The binder covers an exposed strand edge and a neighbouring hydrophobic patch on a lipocalin-like domain-containing protein from Aquimarina. Every structure and binding effect described here is computed, not measured.

Target sequence: MKKLMAVLIVVLLASCNATQQAHNKTVISAKKTLKGEWSLDKITYDRSGIFDVNLYGDASAECFTGSTWKFIPNNNTGTYAVNQSSCTSTGARNFRFTIPKPEANGEYSFMFKPINAKKKSTNNNAGYRMALQHLDDATMTWAMTVSLEGKPFVITMNFNKL

Starting binder, the first baseline: DLEEIRYIIPTLAINPNGVYILKVNKPEDAKEVKVSMKREGDTITVTISVKSKDGKEKEYKLTIFVAPP

Folding the sequences together gives this model.
């Protein structure tokens, strides 16, 4: 009977190591994989309800659906374009970003900041912390957590590589 | 307008990172409720569209003054 308990503990420890190796591989490749163009195709929330969400002080989340994003990791800049013609402010915007890195809690995060064409902040040096939940050659998932009614509200952005 | 607004409770959260979240409840007699907001300077215009179960649709506009910090 005691021998069955020891076997169970060993199996649990081996599972933790596999997860850590997957995280390290993702971080090592993030700069190279992020480079290029992406489409933001889906934005979801971690709770149900009737919401309107404005992102980055720019436009509604609905307007960001179908937006196209270009990342230039070598100089930490990029652009995104709001493409829906029904939105009031279409066209390209500039941003800076940091290369995703691991945090102490095992989460991968990066910072995103709107800038003008002269690389100066357009929003009082405001930056947005993002959790990188997934990145491979085909898809990327960002998560941003904000407070709503004193509780976490998670906004998830799903990208596809162009 | 005022009596119908009594049943719709908008909640606006202004996050320090510049994310604005407007949440609205759905009354029992409504089939569908849609919300949007637009900020212009120190004001936020909230538009609430309610489609009742009998198919009629009403639109409500609220202006909220956001005090400067």
């Amino acid at each position: 009977m005691k021998k069955l308990m020891a076997v169970l503990i060993v199996v649990l420890l081996a599972s933790c190591n596999a997860t850590q190796q997957a995280h390290n591989k993702t971080v090592i490749s993030a700069k190279k994989t992020l480079k290029g163009e992406w489409s933001l195709d889906k934005i979801t929330y971690d709770r149900s309800g009737i919401f309107d969400v404005n992102l980055y002080g720019d436009a509604s989340a609905e307007c960001f659906t179908g937006s196209t994003w270009k990342f230039i990791p070598n100089n930490n800049t990029g652009t995104y374009a709001v493409n829906q013609s029904s939105c009031t402010s279409t066209g390209a915007r500039n941003f800076r970003f940091t290369i995703p890195k691991p945090e102490a809690n095992g989460e991968y995060s990066f910072m995103f900041k709107p800038i003008n064409a002269k690389k100066k902040s357009t929003n009082n040096n405001a930056g947005y912390r993002m959790a990188l939940q997934h990145l491979d050659d085909a898809t990327m998932t960002w998560a941003m957590t904000v407070s709503l009614e004193g509780k976490p509200f998670v906004i998830t952005m799903n990208f596809n590589k162009l | 307008d005022l009596e119908e607004i009594r049943y719709i409770i908008p909640t606006l959260a202004i996050n320090p990172n510049g994310v604005y979240i407007l949440k609205v409840n759905k009354p029992e007699d409504a089939k569908e409720v849609k919300v949007s907001m637009k900020r212009e300077g120190d004001t936020i215009t909230v538009t609430i569209s309610v489609k009742s179960k009998d198919g009629k649709e009403k639109e409500y506009k609220l202006t909220i003054f956001v005090a400067p910090p």

The binder's second strand makes backbone hydrogen bonds with target Ile50, Asp52, Asn54 and Gly57, while its Val19 and Ile21 meet the patch formed by target Val53, Met144, Val146, Leu148 and Phe153. The first and third strands add flanking contacts. All changes are to the binder, and target residues are labelled as such.

## Design 1: Tyr20 and Val35

With serine in place of Tyr20 and proline in place of Val35, computed binding goes down. Second-strand Tyr20 lies against target Asn54, and third-strand Val35 against target Ile50, Phe51 and Asp52. The variant has no reliable pose, but serine plausibly offers too little surface to replace the ring.

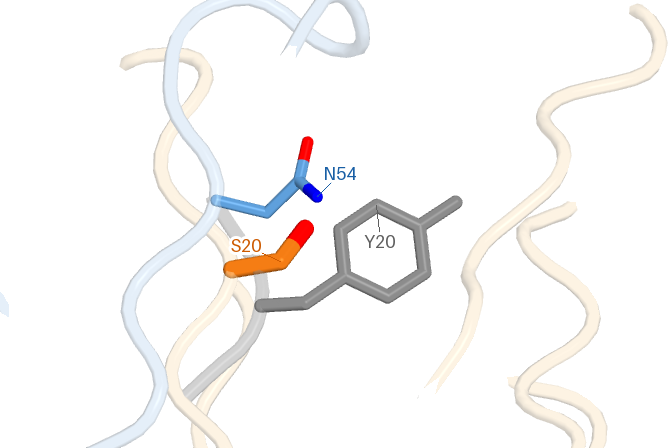
Serine in place of Tyr20 near target Asn54, with the old side chain gray, the new orange and the target blue. Dashes in these pictures mark polar contacts in a single prediction; the text counts only contacts that most of the models share.

## Design 2: Thr11 and Lys23

Aspartate in place of Thr11 and arginine in place of Lys23 reduce predicted binding. First-strand Thr11 touches target Glu149, which forms a salt bridge with Lys23. A new carboxylate might repel that glutamate, though no trustworthy pose shows this.

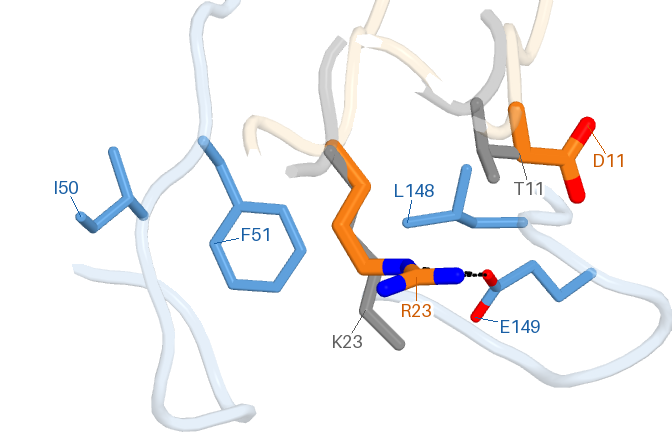
Aspartate in place of Thr11 and arginine in place of Lys23, near target Phe51 and Glu149.

## Design 3: Asn15 and Asn25

Leucine in place of Asn15, with tyrosine in place of Asn25, underperforms in silico. First-strand Asn15 rests on target Val146, while loop residue Asn25 grazes target Ile50. The variant's placement is uncertain, leaving the loss unexplained.

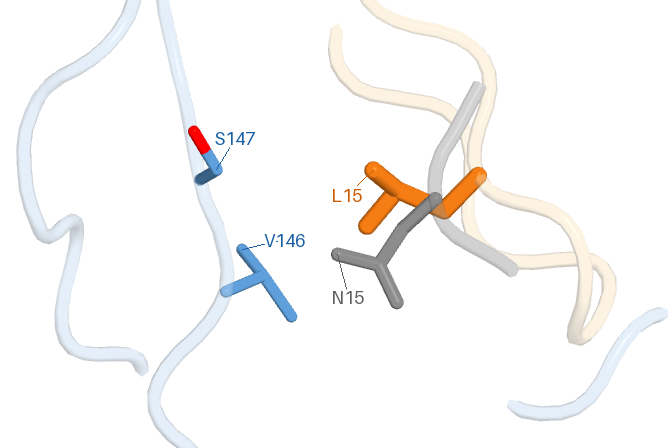
Leucine in place of Asn15, near target Val146 and Ser147.

## Design 4: Asn15 and Ile21

Proline in place of Asn15 and valine in place of Ile21 leave predicted binding essentially unchanged. Proline still meets target Val146, and valine, one carbon shorter than isoleucine, still reaches target Val53, Leu148 and Phe153. Extra packing by Val19 and Lys23 brings no net benefit, and the baseline stays.

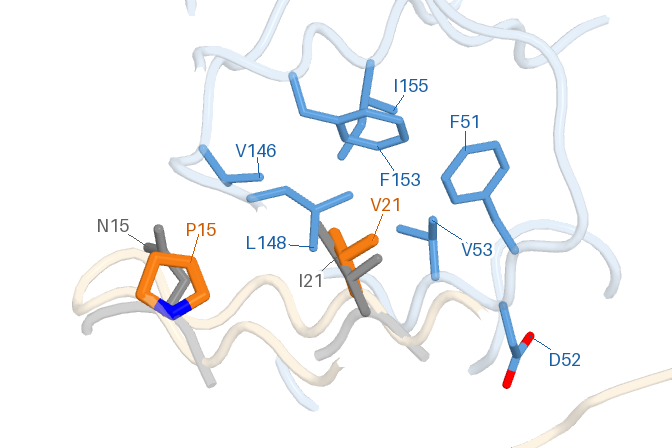
Proline in place of Asn15 and valine in place of Ile21, near target Val53, Val146 and Phe153.

## Design 5: Tyr20 and Ser36

Given tryptophan in place of Tyr20 and leucine in place of Ser36, predicted affinity decreases. Third-strand Ser36 only brushes target Asp52. The larger ring may fit poorly against target Asn54, but no dependable pose emerges to check this.

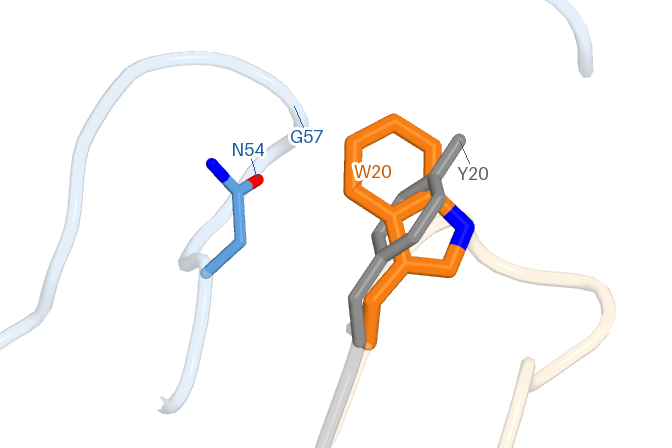
Tryptophan in place of Tyr20, near target Asn54 and Gly57.

## Design 6: Val35 and Met37

With proline in place of Val35 and histidine in place of Met37, computed binding goes up sharply. Met37 offers only a backbone hydrogen bond to target Asp52. Histidine keeps it, adds hydrogen bonds to target Asp52 and Asn54, and packs against both and target Ser60. Its ring can donate and accept hydrogen bonds, which seems to suit this polar face. Proline retains target Ile50 and Asp52 but loses Phe51, and its contribution is not isolated. Both changes enter the baseline.

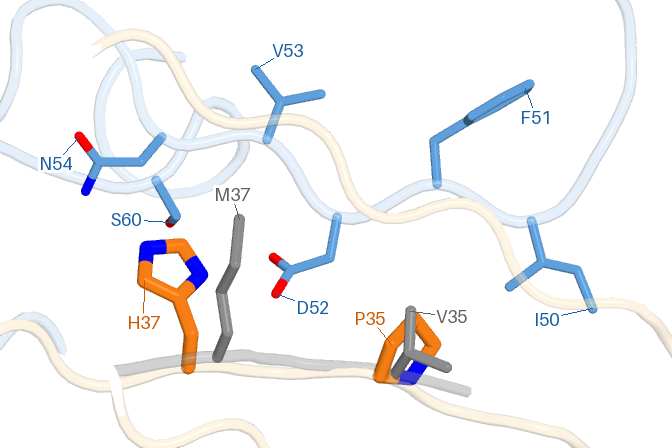
Proline in place of Val35 and histidine in place of Met37, near target Ile50, Asp52 and Asn54.

## Design 7: Val33 and Pro69

Leucine in place of Val33, with asparagine in place of Pro69, comes out behind in the prediction. On the third strand, leucine meets target Ile50 as valine does. Terminal Pro69 rests on target Asn123, whereas asparagine only skims target Asn124, so looser packing there may contribute.

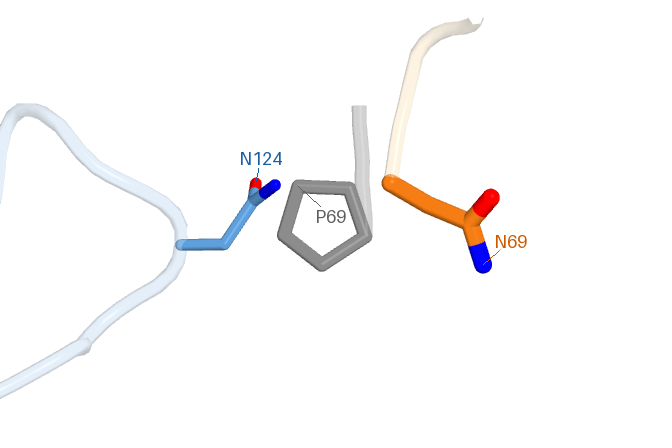
Asparagine in place of Pro69 near target Asn124, with the old binder overlaid on the new pose.

## Design 8: Tyr20 and Arg39

Arginine in place of Tyr20 and serine in place of Arg39 greatly reduce predicted binding. In this baseline, Tyr20 hydrogen-bonds to target Asp52 and covers target Asp52, Val53 and Asn54, while third-strand Arg39 hardly touches the target. No convincing pose results, but a flexible arginine probably substitutes poorly for the flat ring.

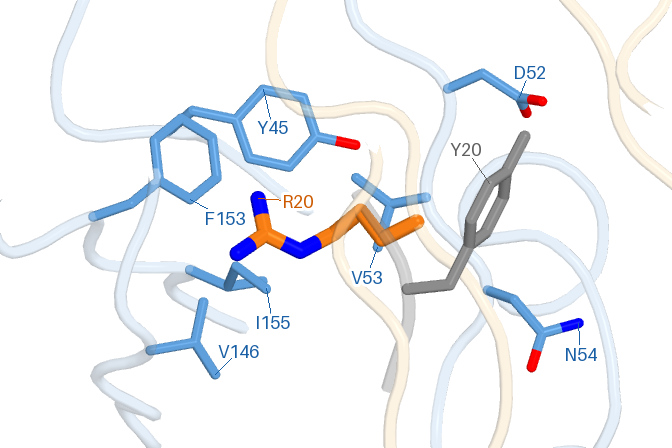
Arginine in place of Tyr20, overlaid on the earlier pose near target Asp52, Val53 and Asn54.

## Design 9: Asn25 and His37

With proline in place of Asn25 and alanine in place of His37, predicted affinity decreases. Position 25 stays at the fringe. Alanine keeps the backbone bond to target Asp52 but loses every contact of the ring, and a new Tyr20 hydrogen bond to target Asn54 apparently cannot compensate. This suggests that the histidine side chain matters.

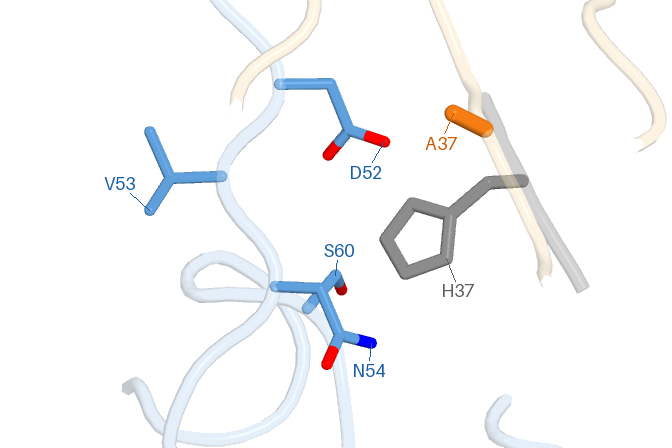
Alanine in place of His37, near target Asp52, Asn54 and Ser60.

## Design 10: Tyr20 and His37

Histidine in place of Tyr20, with threonine in place of His37, falls far behind in the prediction. Both original rings engage target Asp52 and Asn54. The replacements are polar but shorter, so reach may be the problem, although the complex cannot be modelled with confidence.

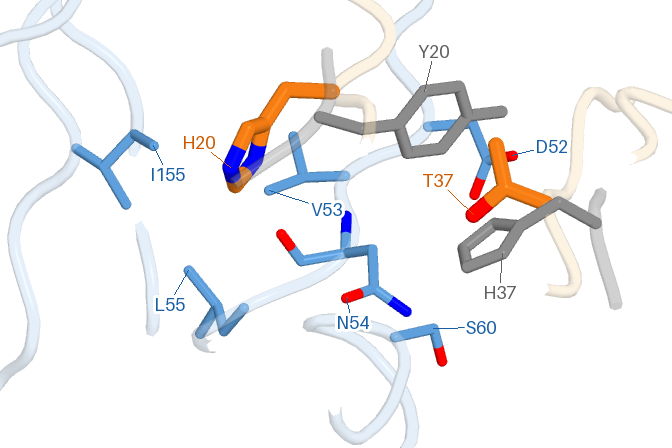
Histidine in place of Tyr20 and threonine in place of His37, overlaid on the earlier pose near target Asp52 and Asn54.

## Design 11: Ile21 and Val33

With valine in place of Ile21 and histidine in place of Val33, computed binding goes down steeply. The pose is unresolved. Since Design 4 tolerates Val21, suspicion falls on position 33, where a polar ring replaces a small hydrophobic partner for target Ile50.

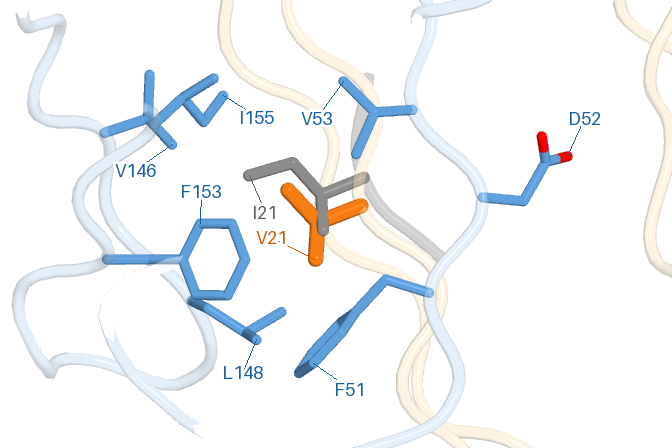
Valine in place of Ile21, overlaid on the earlier pose near target Val53, Leu148 and Phe153.

## Design 12: Asn15 and Asp42

Aspartate in place of Asn15 and asparagine in place of Asp42 improve predicted binding. Position 15 still touches target Val146, and loop position 42 has no lasting contact either way. Arg39 gains a hydrogen bond to target Asn54, but the contacts do not explain why relocating a negative charge helps. Both changes are carried forward.

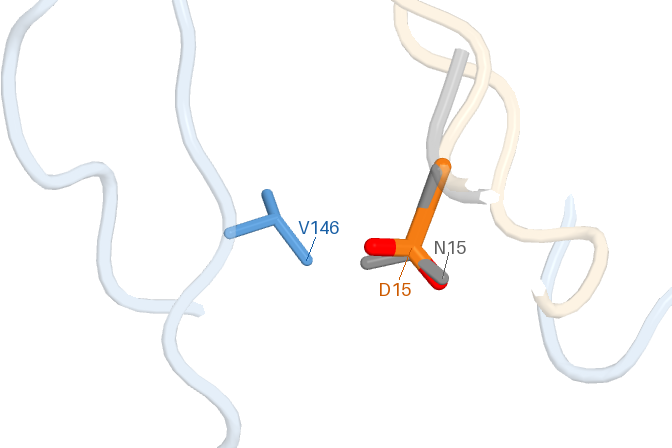
Aspartate in place of Asn15, near target Val146.

## Design 13: Asn17 and Asn25

Methionine in place of Asn17, with isoleucine in place of Asn25, underperforms in silico. Loop residue Asn17 hydrogen-bonds to the backbone of target Gly127 and holds target Tyr128 through packing and its own backbone. Methionine lacks the side-chain amide and merely grazes target Tyr56 and Gly57. Position 25 and Lys26 also leave target Ile50, so both loops may lose their footing.

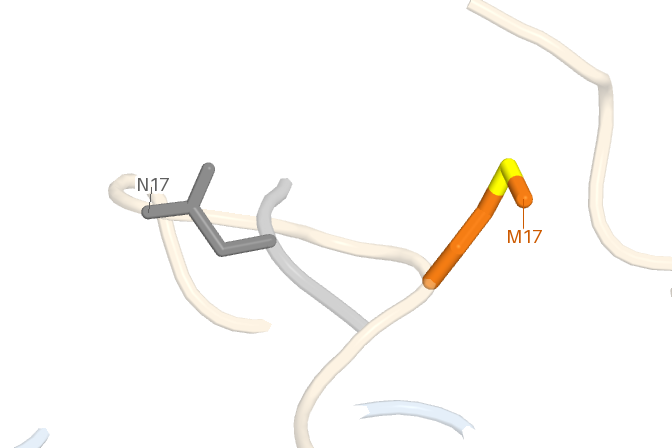
Methionine in place of Asn17, with the old binder overlaid on the new pose and no target residue close enough to draw.

## Design 14: Tyr20 and Pro69

With isoleucine in place of Tyr20 and alanine in place of Pro69, predicted binding is reduced. Isoleucine keeps only the backbone pairing with target Asn54, and alanine lets go of target Asn124. His37 and Arg39 also lose their hydrogen bonds to target Asn54, hinting that tyrosine organizes its neighbours.

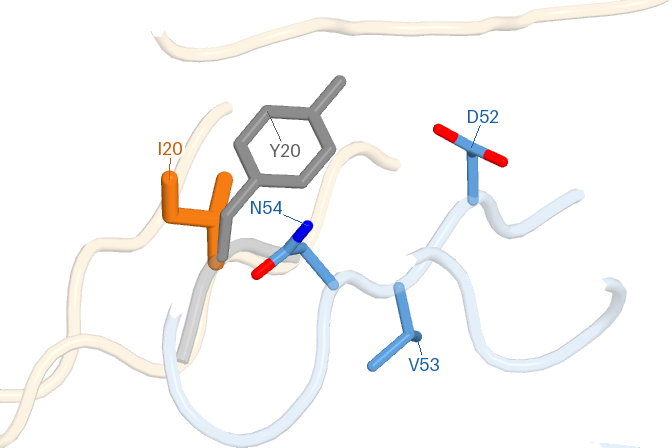
Isoleucine in place of Tyr20, near target Asp52, Val53 and Asn54.

## Design 15: Ile21 and Ser36

Valine in place of Ile21, with asparagine in place of Ser36, comes out about level in the prediction. Valine gives up target Val146 but retains Val53, Leu148 and Phe153, which appears sufficient. Position 36 remains marginal, and Val24 stops packing against target Ile50. Neither change is kept.

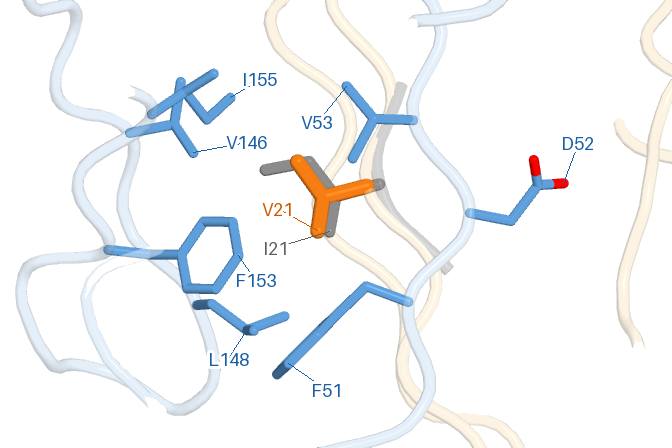
Valine in place of Ile21, near target Val53, Val146, Leu148 and Phe153.

## Design 16: Leu22 and Val24

With glutamine in place of Leu22 and alanine in place of Val24, computed binding goes down. Both second-strand positions keep their backbone pairing, and glutamine adds a hydrogen bond to target Asp52. However, Tyr20 loses its bond to that aspartate and its packing with target Asp52 and Val53. Glutamine may be competing with a more useful partner.

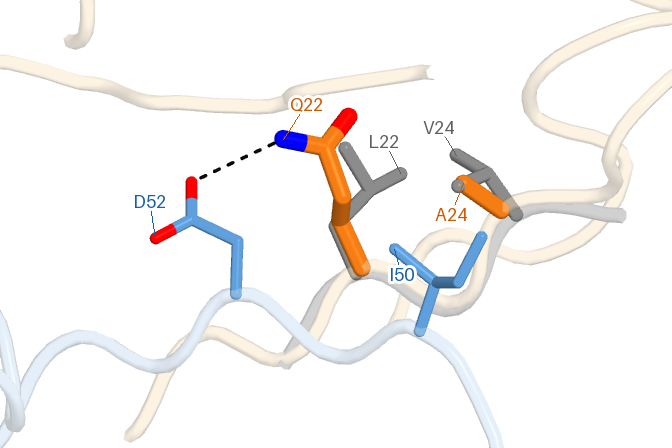
Glutamine in place of Leu22 and alanine in place of Val24, near target Ile50 and Asp52.

## Design 17: Val19 and Pro69

Given threonine in place of Val19 and leucine in place of Pro69, predicted affinity decreases greatly. Val19 nestles against target Tyr128, Met144 and Val146. The variant docks differently, with threonine brushing target Asn124 and Ala126, and leucine on target Met111. Threonine resembles valine in shape, so its hydroxyl may be unwelcome in the hydrophobic patch, though leucine could also drive the shift.

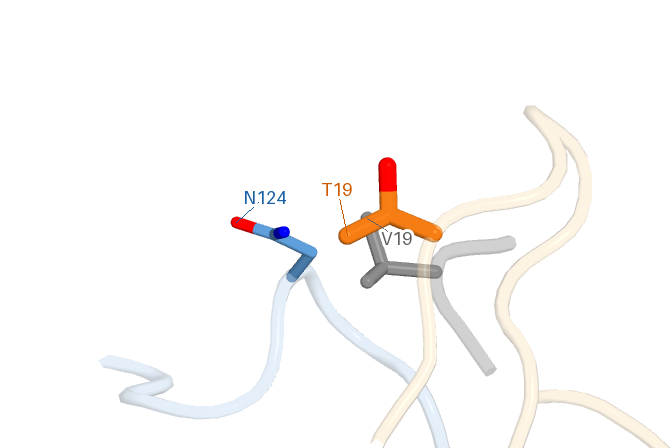
Threonine in place of Val19 near target Asn124, with the old binder overlaid on the new pose.

## Design 18: Ala13 and Arg39

Leucine in place of Ala13, with valine in place of Arg39, outperforms the baseline in silico. From the first strand, alanine reaches only target Leu148, while leucine also covers target Val146, plausibly burying more hydrophobic surface. Valine stays against target Gly57 but forfeits arginine's hydrogen bond to target Asn54. Nearby, Asn17 and Gly18 gain bonds to the backbones of target Arg129 and Tyr56, respectively, while some contacts with target Tyr128 and Glu149 lapse. Both changes are kept, and neither can claim sole credit.

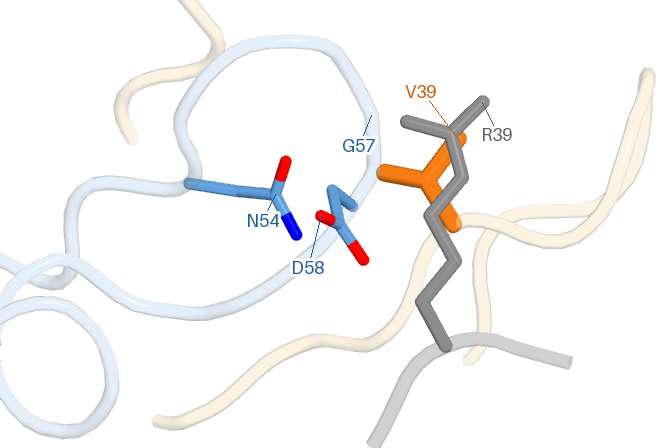
Valine in place of Arg39, near target Asn54, Gly57 and Asp58.

## What the predictions favor

Design 18 is the best overall, with a confidently modelled interface and predicted binding far above the start. It carries Leu13, Asp15, Pro35, His37, Val39 and Asn42.

Final binder: DLEEIRYIIPTLLIDPNGVYILKVNKPEDAKEVKPSHKVEGNTITVTISVKSKDGKEKEYKLTIFVAPP

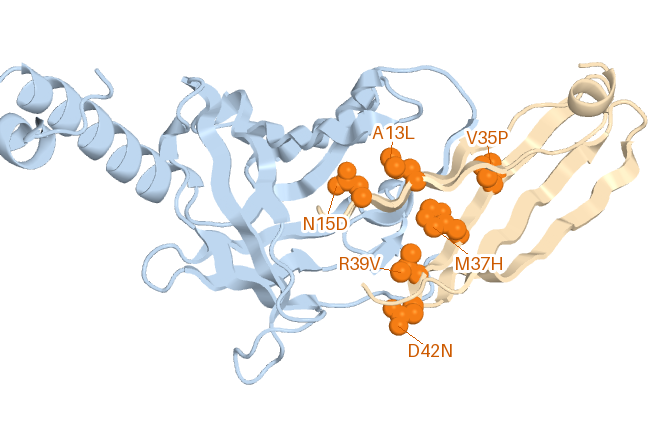
The final complex, with the target pale blue, the binder pale orange and side chains that differ from the start as orange spheres.

The predictions favor a binder strand that pairs with the target's edge through the backbones of Gly18, Tyr20, Leu22 and Val24. Toward the hydrophobic patch, they favor aliphatic side chains: leucine at 13, valine at 19, and isoleucine or valine at 21. Over target Asp52 and Asn54, they favor rings that both pack and hydrogen-bond, namely Tyr20 and His37. Around the rim, the best design keeps the amide of Asn17 on the target backbone, Lys23 paired with target Glu149, and Pro35 against target Ile50.

Because the changes come in pairs, the cautions are inferences. The predictions argue against replacing Tyr20, shrinking His37, removing the amide at 17, or putting polar groups at 19 or 33. They also disfavor an acid beside target Glu149, and a new hydrogen bond that costs the tyrosine its contacts.